The starting design was a nanobody seated against a DUF6884 domain-containing protein from Bacillaceae, spanning two helical patches and their neighbouring loops.

Target, possibly one domain of the full protein: MYVKQLSVIPCGIKKIWDKQPELGPVPAGEAYIGTFHRLCQNYAEMFTDQWVVLSAKHGFLFKEDIVDRNYDVTFNQKNKEIISYDHLREQVKEKGLAQFDELIVLTGKKYKIVINESFDDSMPRSFPLLQCKGIGYMQQLLKKAVEEGKPLTKENL

Starting nanobody: EVQLVESGGGLVKPGGSLRLSCAASGFTFGYVGDAWFRQAPGKEREFVSKIKTSGKTFYADSVKGRFTISRDNAKNSLYLQMNSLRAEDTAVYYCARIRRTRGDYYDIWGQGTLVTVSS

Backbone model:
Amino acid sequence: MYVKQLSVIPCGIKKIWDKQPELGPVPAGEAYIGTFHRLCQNYAEMFTDQWVVLSAKHGFLFKEDIVDRNYDVTFNQKNKEIISYDHLREQVKEKGLAQFDELIVLTGKKYKIVINESFDDSMPRSFPLLQCKGIGYMQQLLKKAVEEGKPLTKENL
Amino acid sequence: EVQLVESGGGLVKPGGSLRLSCAASGFTFGYVGDAWFRQAPGKEREFVSKIKTSGKTFYADSVKGRFTISRDNAKNSLYLQMNSLRAEDTAVYYCARIRRTRGDYYDIWGQGTLVTVSS
């Protein structure tokens, strides 16, 4: 049976407007420029069927979805601009994200609750980076997986 | 049963070119093979290139710009065009199929074809 995989990747703090302030709207696939985000993109592109960015402001974004301008909203803030769980669940429905067979979640521990609130409990999911002691180890694992042509699993770690 | 069979290997001088082919038999639902790996004597098998159903391609840094992966679903064939060959490209080349199931990621491997790059 073919298993159709959706990756969920973090946006990170650094955005393209930090370097090009006068640039207008861009696709989400180009908006986030941090090292961890780019390594997640490369992994998701190589090993999974589709990926979305999880943004605290915008929710789930396909790489072609337009982000209009810079923003500074994270799930760690007390901020009215943080997207609600109800809106995230509506996006899962509207964007067809539940049509995948499983989630490969490349975010850190902080976002596990957000994923669990956004998707039904029956949706299989894995968090292959949570075993890492820090972002440096996460980046090393992502880079090695792409270099070796082998996705992250417990047996590949 | 599905079998993957590589061909097109041989002896070539540095700077030369070869084209490897991988044909599938027995099972042909538009799915022949997805990736090339290679193994030099005394070394571990290493990734060379991968092509997705979408047509997007991936290359190991050591071959990027010199090798091109392609697929012809009508002929049930996967190809690797190898240009500007170097001595370090000497290896047995394997094609592999991605199962896309939980567990083993690559489930079917060919028997390999030898490429020797030597003066």

All structures and binding effects described here were computed, and experiments would be needed to confirm them. Residues are numbered sequentially along each chain, not by an antibody scheme.

The binder gathered around the target's Met46. Its framework Phe47 lay against target Met46, Glu148 and Gly149. In CDR2, Phe58 covered target Glu45 and Met46, Lys50 and Lys52 hydrogen-bonded to the nearby target backbone, and Lys56 paired with target Glu45. In CDR3, Arg100 formed a salt bridge with target Asp49, while Arg102 and Tyr105 rested on the target's Pro124 and Pro151, respectively. Binder Asp104 sat near the like charge of target Glu155.

## Trial 1: Aspartate in CDR1

The substitution Phe29→Asp ranked higher than the start. The phenylalanine had made no lasting contact, whereas the aspartate grazed the target's Met1 and Tyr2. A small acidic side chain may have suited the polar amino terminus, although such light contact offered only a partial explanation. This variant became the working design.

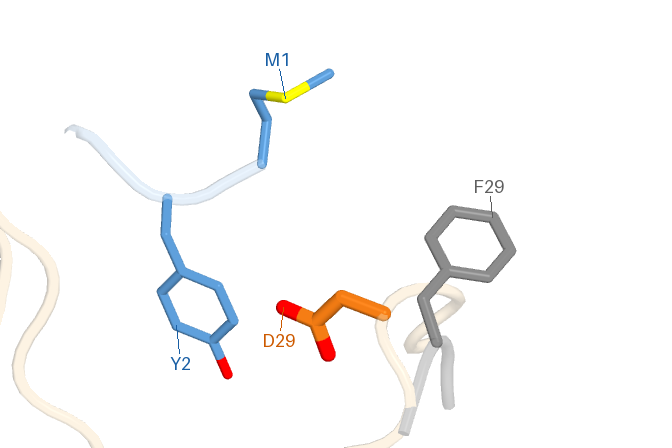
Phe29→Asp beside target Met1 and Tyr2, with the old binder overlaid on the new pose, the old side chain gray, the new one orange and target residues blue. Here and below, any dashes link polar atoms that lie close in one sampled model; the description keeps to bonds found in a majority of the models.

## Trial 2: Positions 32 and 106

Together, Val32→Ile in CDR1 and Tyr106→Glu in CDR3 were predicted to stabilize the complex. Isoleucine, one carbon larger, packed against target Tyr2, where valine had found no steady partner. Neither residue at binder position 106 engaged the target consistently. The added nonpolar contact was a plausible cause, but the two effects were not separated. Both substitutions were carried forward.

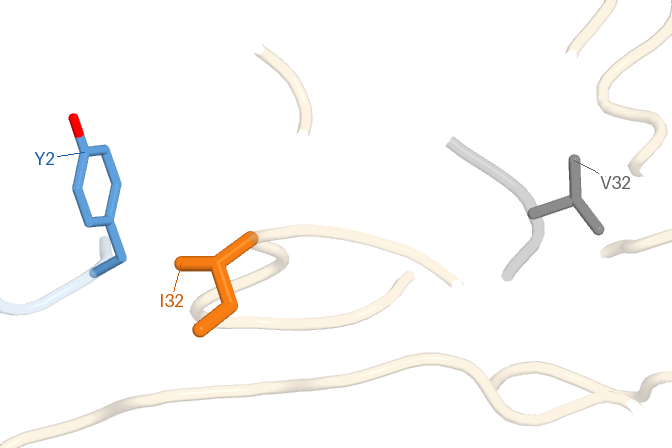
Val32→Ile beside target Tyr2, with the old binder overlaid on the new pose.

## Trial 3: Phenylalanine in CDR3

With Asp107→Phe, the nanobody was expected to be a stronger binder. The aspartate had lacked a stable contact; the new ring lay against target Lys150, and binder Tyr105 gained packing against target Phe47. Lysine carries a long hydrocarbon stem beneath its charge, which may explain why an aromatic neighbour suited it. Phe107 joined the working design.

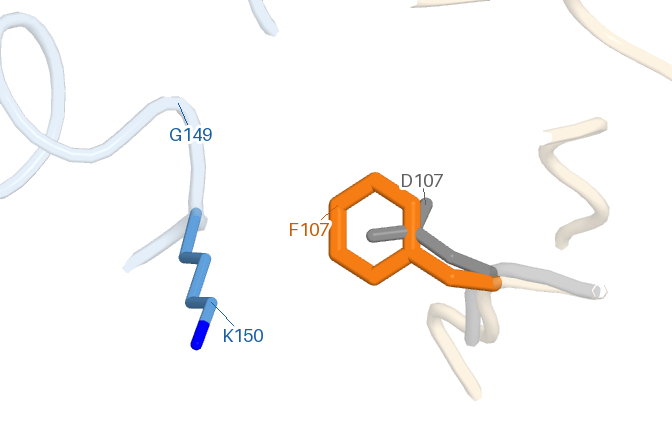
Asp107→Phe beside target Gly149 and Lys150.

## Trial 4: Positions 58 and 105

Combining Phe58→Trp in CDR2 with Tyr105→Arg in CDR3 ranked far lower. Previously, the phenylalanine had covered target Glu45 and Met46, and the tyrosine had met target Phe47 and Pro151. The variant could not be placed reliably, so its contacts were unknown. Either the larger ring or a charge beside a nonpolar patch could have been responsible. Neither substitution was kept.

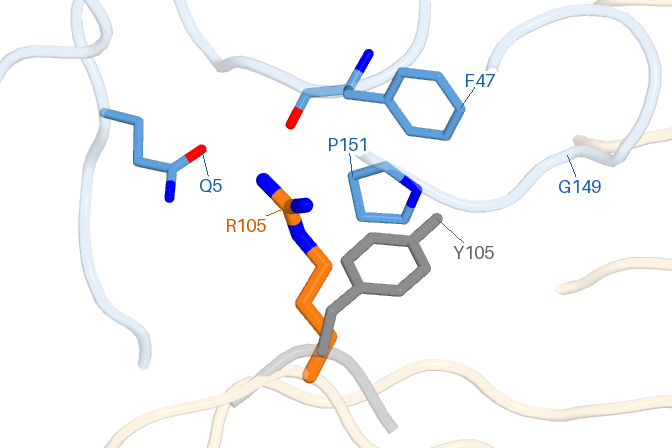
Tyr105→Arg near target Gln5, Phe47, Gly149 and Pro151, with the variant overlaid on the earlier design's pose.

## Trial 5: Proline in CDR3

Tyr105→Pro left the ranking essentially unchanged. Proline retained the contact with target Pro151 but lost the one with target Phe47. Meanwhile, the binder's framework Phe37 reached target Lys150, and its Asp104 reached target Thr153. These additions may have compensated for the missing aromatic ring. The working design retained tyrosine.

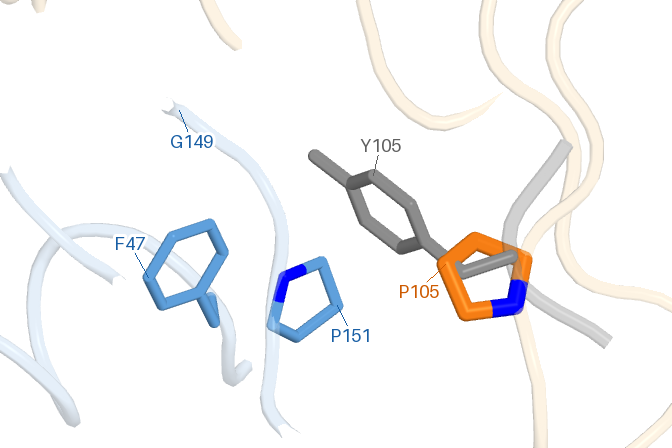
Tyr105→Pro beside target Phe47, Gly149 and Pro151.

## Trial 6: Positions 32 and 105

Ile32→Tyr with Tyr105→Val was predicted to destabilize the complex. The new CDR1 tyrosine still met target Tyr2 and added a hydrogen bond to the backbone of target Phe47, while binder Phe37 gained contact with target Lys150. However, valine kept only target Pro151, and the hydrogen bond that binder Asp29 made to the target's Met1 backbone in the working design disappeared. The bulkier CDR1 residue may have unsettled its loop, though valine could also have contributed. The pair was discarded.

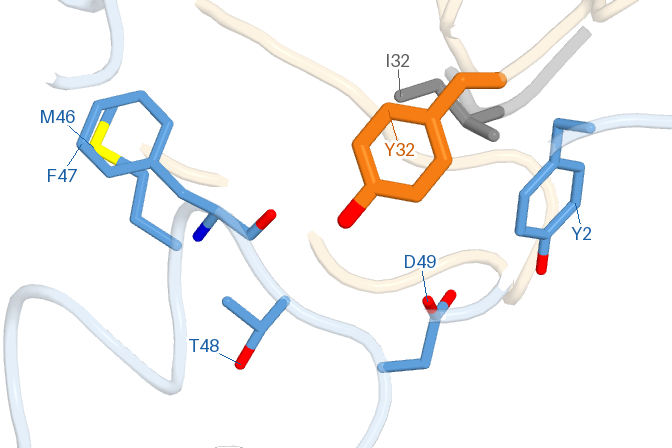
Ile32→Tyr near target Tyr2 and the stretch from Met46 to Asp49.

## Trial 7: Glutamate in CDR1

Asp29→Glu ranked about level with the working design. The longer side chain preserved the charge but only brushed target Met1, giving up the hydrogen bond to its backbone. That bond therefore seemed to contribute little by itself, making its loss an unlikely sole cause of the previous result. Aspartate stayed.

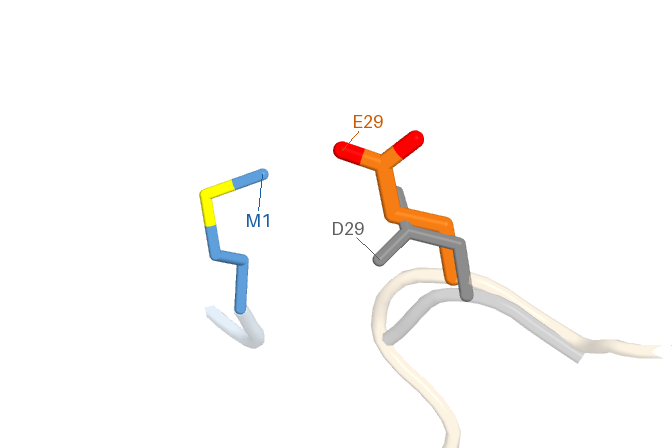
Asp29→Glu beside target Met1.

## Trial 8: Positions 58 and 102

A much weaker binder was expected from Phe58→Val with Arg102→Ser. In CDR2, valine still touched target Met46 but no longer covered target Glu45, and binder Lys52 gained packing against that methionine. In CDR3, serine only skimmed target Val3, as the arginine had by this stage. Loss of the broad aromatic surface was thus the likelier cause, although it was not tested alone. Both substitutions were dropped.

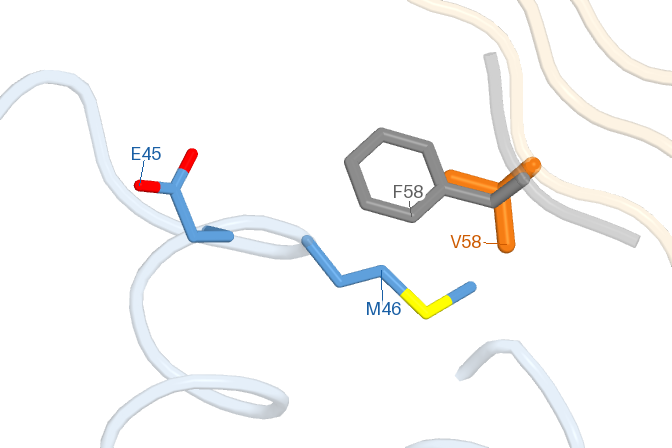
Phe58→Val beside target Glu45 and Met46.

## Trial 9: Tryptophan in CDR2

On its own, Phe58→Trp made no appreciable difference to predicted stability. Tryptophan covered target Glu45 and Met46 just as phenylalanine had, suggesting that either ring suited this surface. The result also pointed to Tyr105→Arg, alone or in combination, as the difficulty in trial 4. The working design kept phenylalanine.

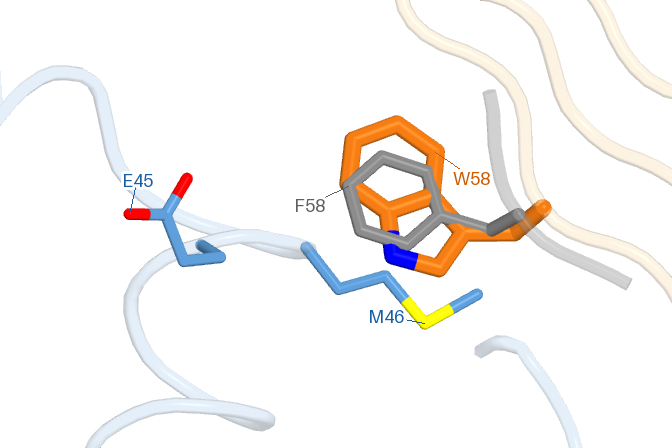
Phe58→Trp beside target Glu45 and Met46.

## Trial 10: Positions 32 and 107

The pairing of Ile32→Phe and Phe107→Arg was predicted to destabilize the complex greatly. The CDR1 residue lost its hold on target Tyr2, while arginine exchanged packing against target Lys150 for a salt bridge with target Glu155. Binder Tyr105 left target Phe47 and picked up target Thr153, and binder Asp29 and Lys50 lost their hydrogen bonds to the target backbone. The new ion pair apparently could not offset such widespread disruption, and neither substitution was retained.

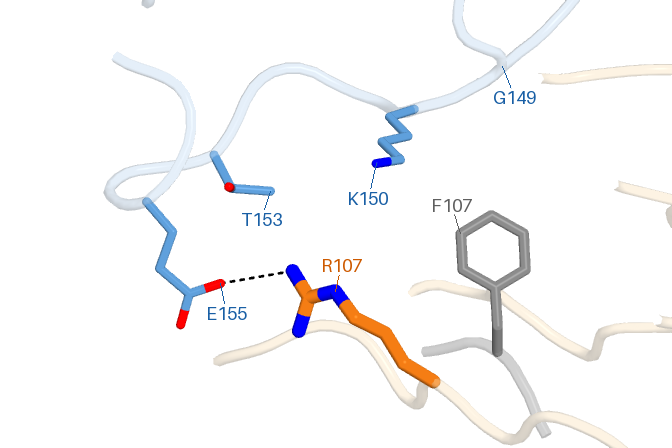
Phe107→Arg near target Gly149, Lys150, Thr153 and Glu155.

## Trial 11: Positions 100 and 103

The CDR3 variant carrying Arg100→Tyr and Gly103→Tyr ranked lower. In the working design, Arg100 paired with target Asp49, hydrogen-bonded to the backbone of target Val3 and Phe47, and both packed against and hydrogen-bonded to target Gln5. Tyr100 preserved a bond between its backbone and that of target Val3, kept the Gln5 contacts and reached target Glu102 and Lys154, but lost the salt bridge and the other bonds to the target backbone.

Binder Tyr103 lay against target Glu102 and Pro124, where glycine had only grazed target Val3. The new contacts seemed an inadequate replacement for the arginine's network, and the pair was set aside.

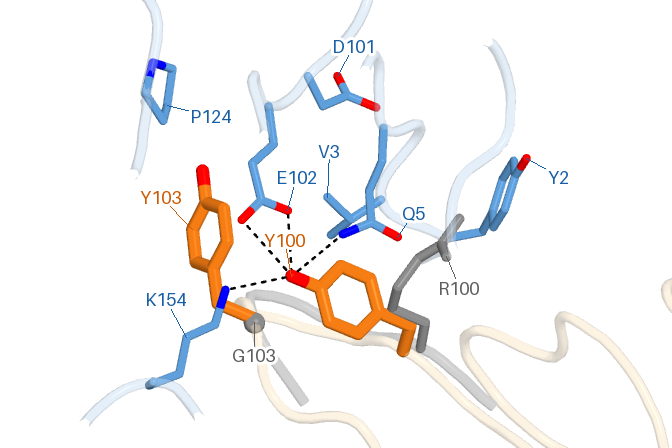
Arg100→Tyr and Gly103→Tyr near target Val3, Gln5, Glu102, Pro124 and Lys154.

## Trial 12: Positions 100 and 105

Arg100→Tyr with Tyr105→Phe was expected to give a far weaker binder. Tyr100 met target Val3, Gln5 and Glu102, but had neither the salt bridge nor the bonds to the target backbone. Binder Phe105 held target Pro151 without reaching target Phe47. Binder Phe37 and Phe107 gained packing against target Lys150 and Pro151, respectively, which apparently could not replace the lost polar contacts. The working design was unchanged.

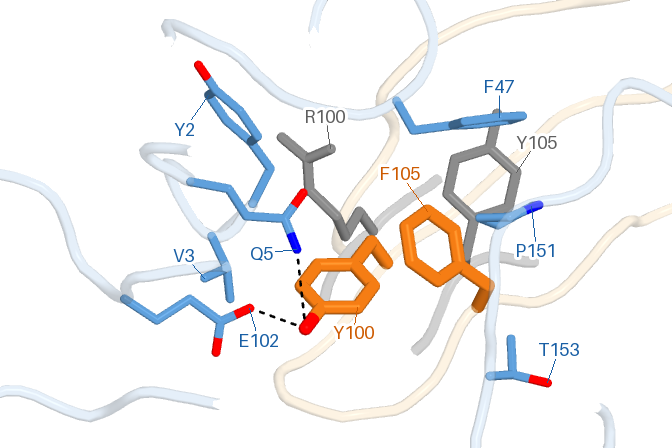
Arg100→Tyr and Tyr105→Phe near target Val3, Gln5, Phe47, Glu102 and Pro151.

## Trial 13: Phenylalanine in CDR2

Lys52→Phe ranked much lower. Lysine had hydrogen-bonded to the backbone of target Glu45 and Thr48; phenylalanine instead rested against target Met46 and Phe47. An ammonium group can donate hydrogen bonds to backbone carbonyls, which a phenyl ring cannot, so this site appeared to favor a donor over extra nonpolar surface. Lysine was retained.

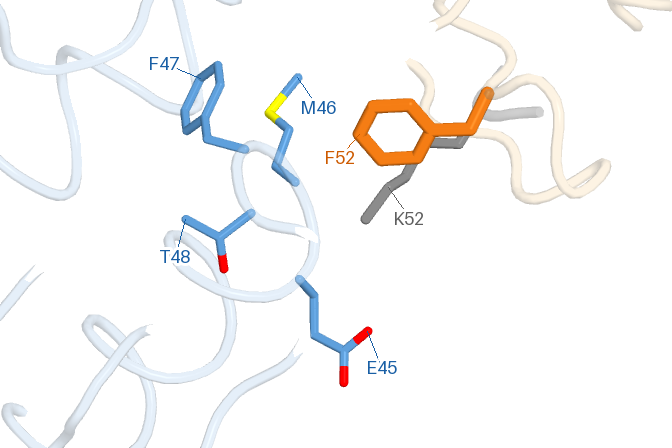
Lys52→Phe beside target Glu45, Met46, Phe47 and Thr48.

## Trial 14: Tyrosine at position 100

Made alone, Arg100→Tyr was predicted to destabilize the complex severely. Tyrosine again contacted target Val3, Gln5 and Glu102 while forfeiting the salt bridge to target Asp49 and the backbone bonds. Binder Tyr105 traded packing against target Phe47 for a hydrogen bond to target Gln5. This isolated the cost of the substitution and suggested that Gly103→Tyr had cushioned it in trial 11. Arginine stayed.

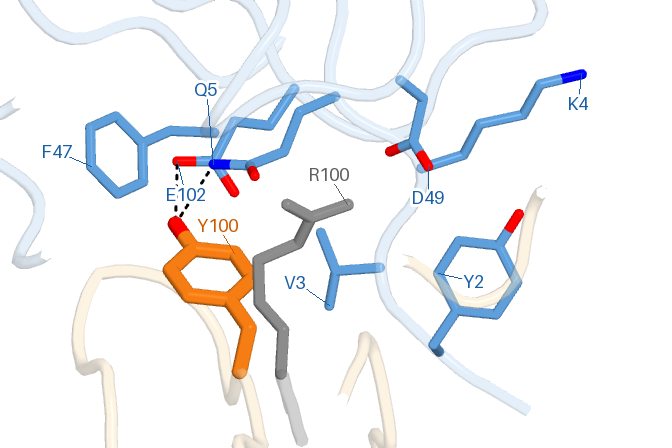
Arg100→Tyr near target Val3, Gln5, Phe47, Asp49 and Glu102.

## Trial 15: Positions 100 and 107

With Arg100→Gln and Phe107→Glu, the design ranked far lower. Glutamine replaced the arginine's network with a backbone-mediated hydrogen bond to target Gln5 and packing against target Pro151. Glutamate formed a salt bridge with target Lys150, where the ring had lain.

The nanobody also shifted. Its Phe37 and Ile98 met target Lys150 and its Lys52 met target Met46, but its Ile32 left target Tyr2, and its Asp29 and Lys50 lost their bonds to the target backbone. Removing the arginine may have loosened the whole arrangement, although the glutamate's share was unresolved. Neither substitution was kept.

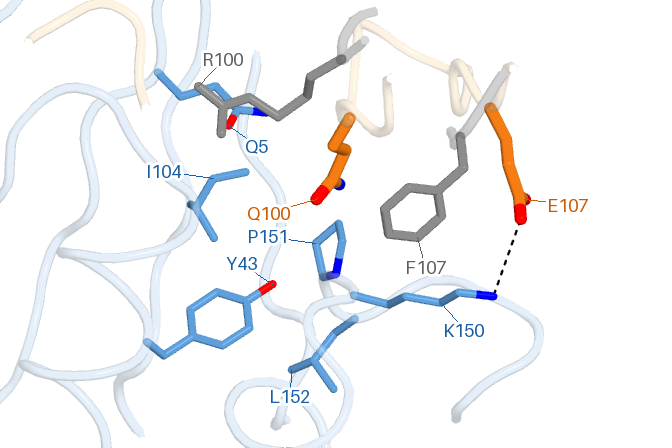
Arg100→Gln and Phe107→Glu near target Gln5, Lys150 and Pro151, with the old binder overlaid on the new pose.

## The final design

The best design was the one reached in trial 3, carrying Phe29→Asp, Val32→Ile, Tyr106→Glu and Asp107→Phe. It ranked far higher than the start, and its interface was predicted with confidence.

Final nanobody: EVQLVESGGGLVKPGGSLRLSCAASGFTDGYIGDAWFRQAPGKEREFVSKIKTSGKTFYADSVKGRFTISRDNAKNSLYLQMNSLRAEDTAVYYCARIRRTRGDYEFIWGQGTLVTVSS

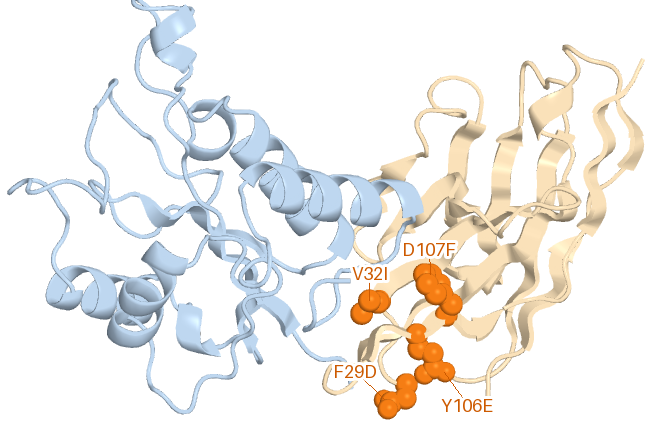
The whole final complex, with the target pale blue, the binder pale orange and the side chains that differ from the start as orange spheres.

The predictions favored a binder with long, positively charged hydrogen-bond donors: Arg100 to engage target Asp49, Gln5 and the nearby backbone, and Lys52 for the backbone of target Glu45 and Thr48. They also favored an aromatic ring at binder position 58, either phenylalanine or tryptophan, over target Glu45 and Met46. Binder Phe47 and Lys50 completed that patch but were never varied.

Around this core, the preferred binder placed Phe107 against target Lys150, Ile32 against target Tyr2, and either acidic residue at position 29 near the target's amino terminus. Its position 105 accepted tyrosine or proline against target Pro151.

The clearest changes to avoid were aromatic replacements for binder Lys52 or Arg100. Paired substitutions also cautioned, less conclusively, against a small residue at binder position 58, an aromatic at 32, arginine at 105 or a charge at 107. New hydrogen bonds and salt bridges brought no predicted benefit when they came at the expense of the established polar anchors and packing.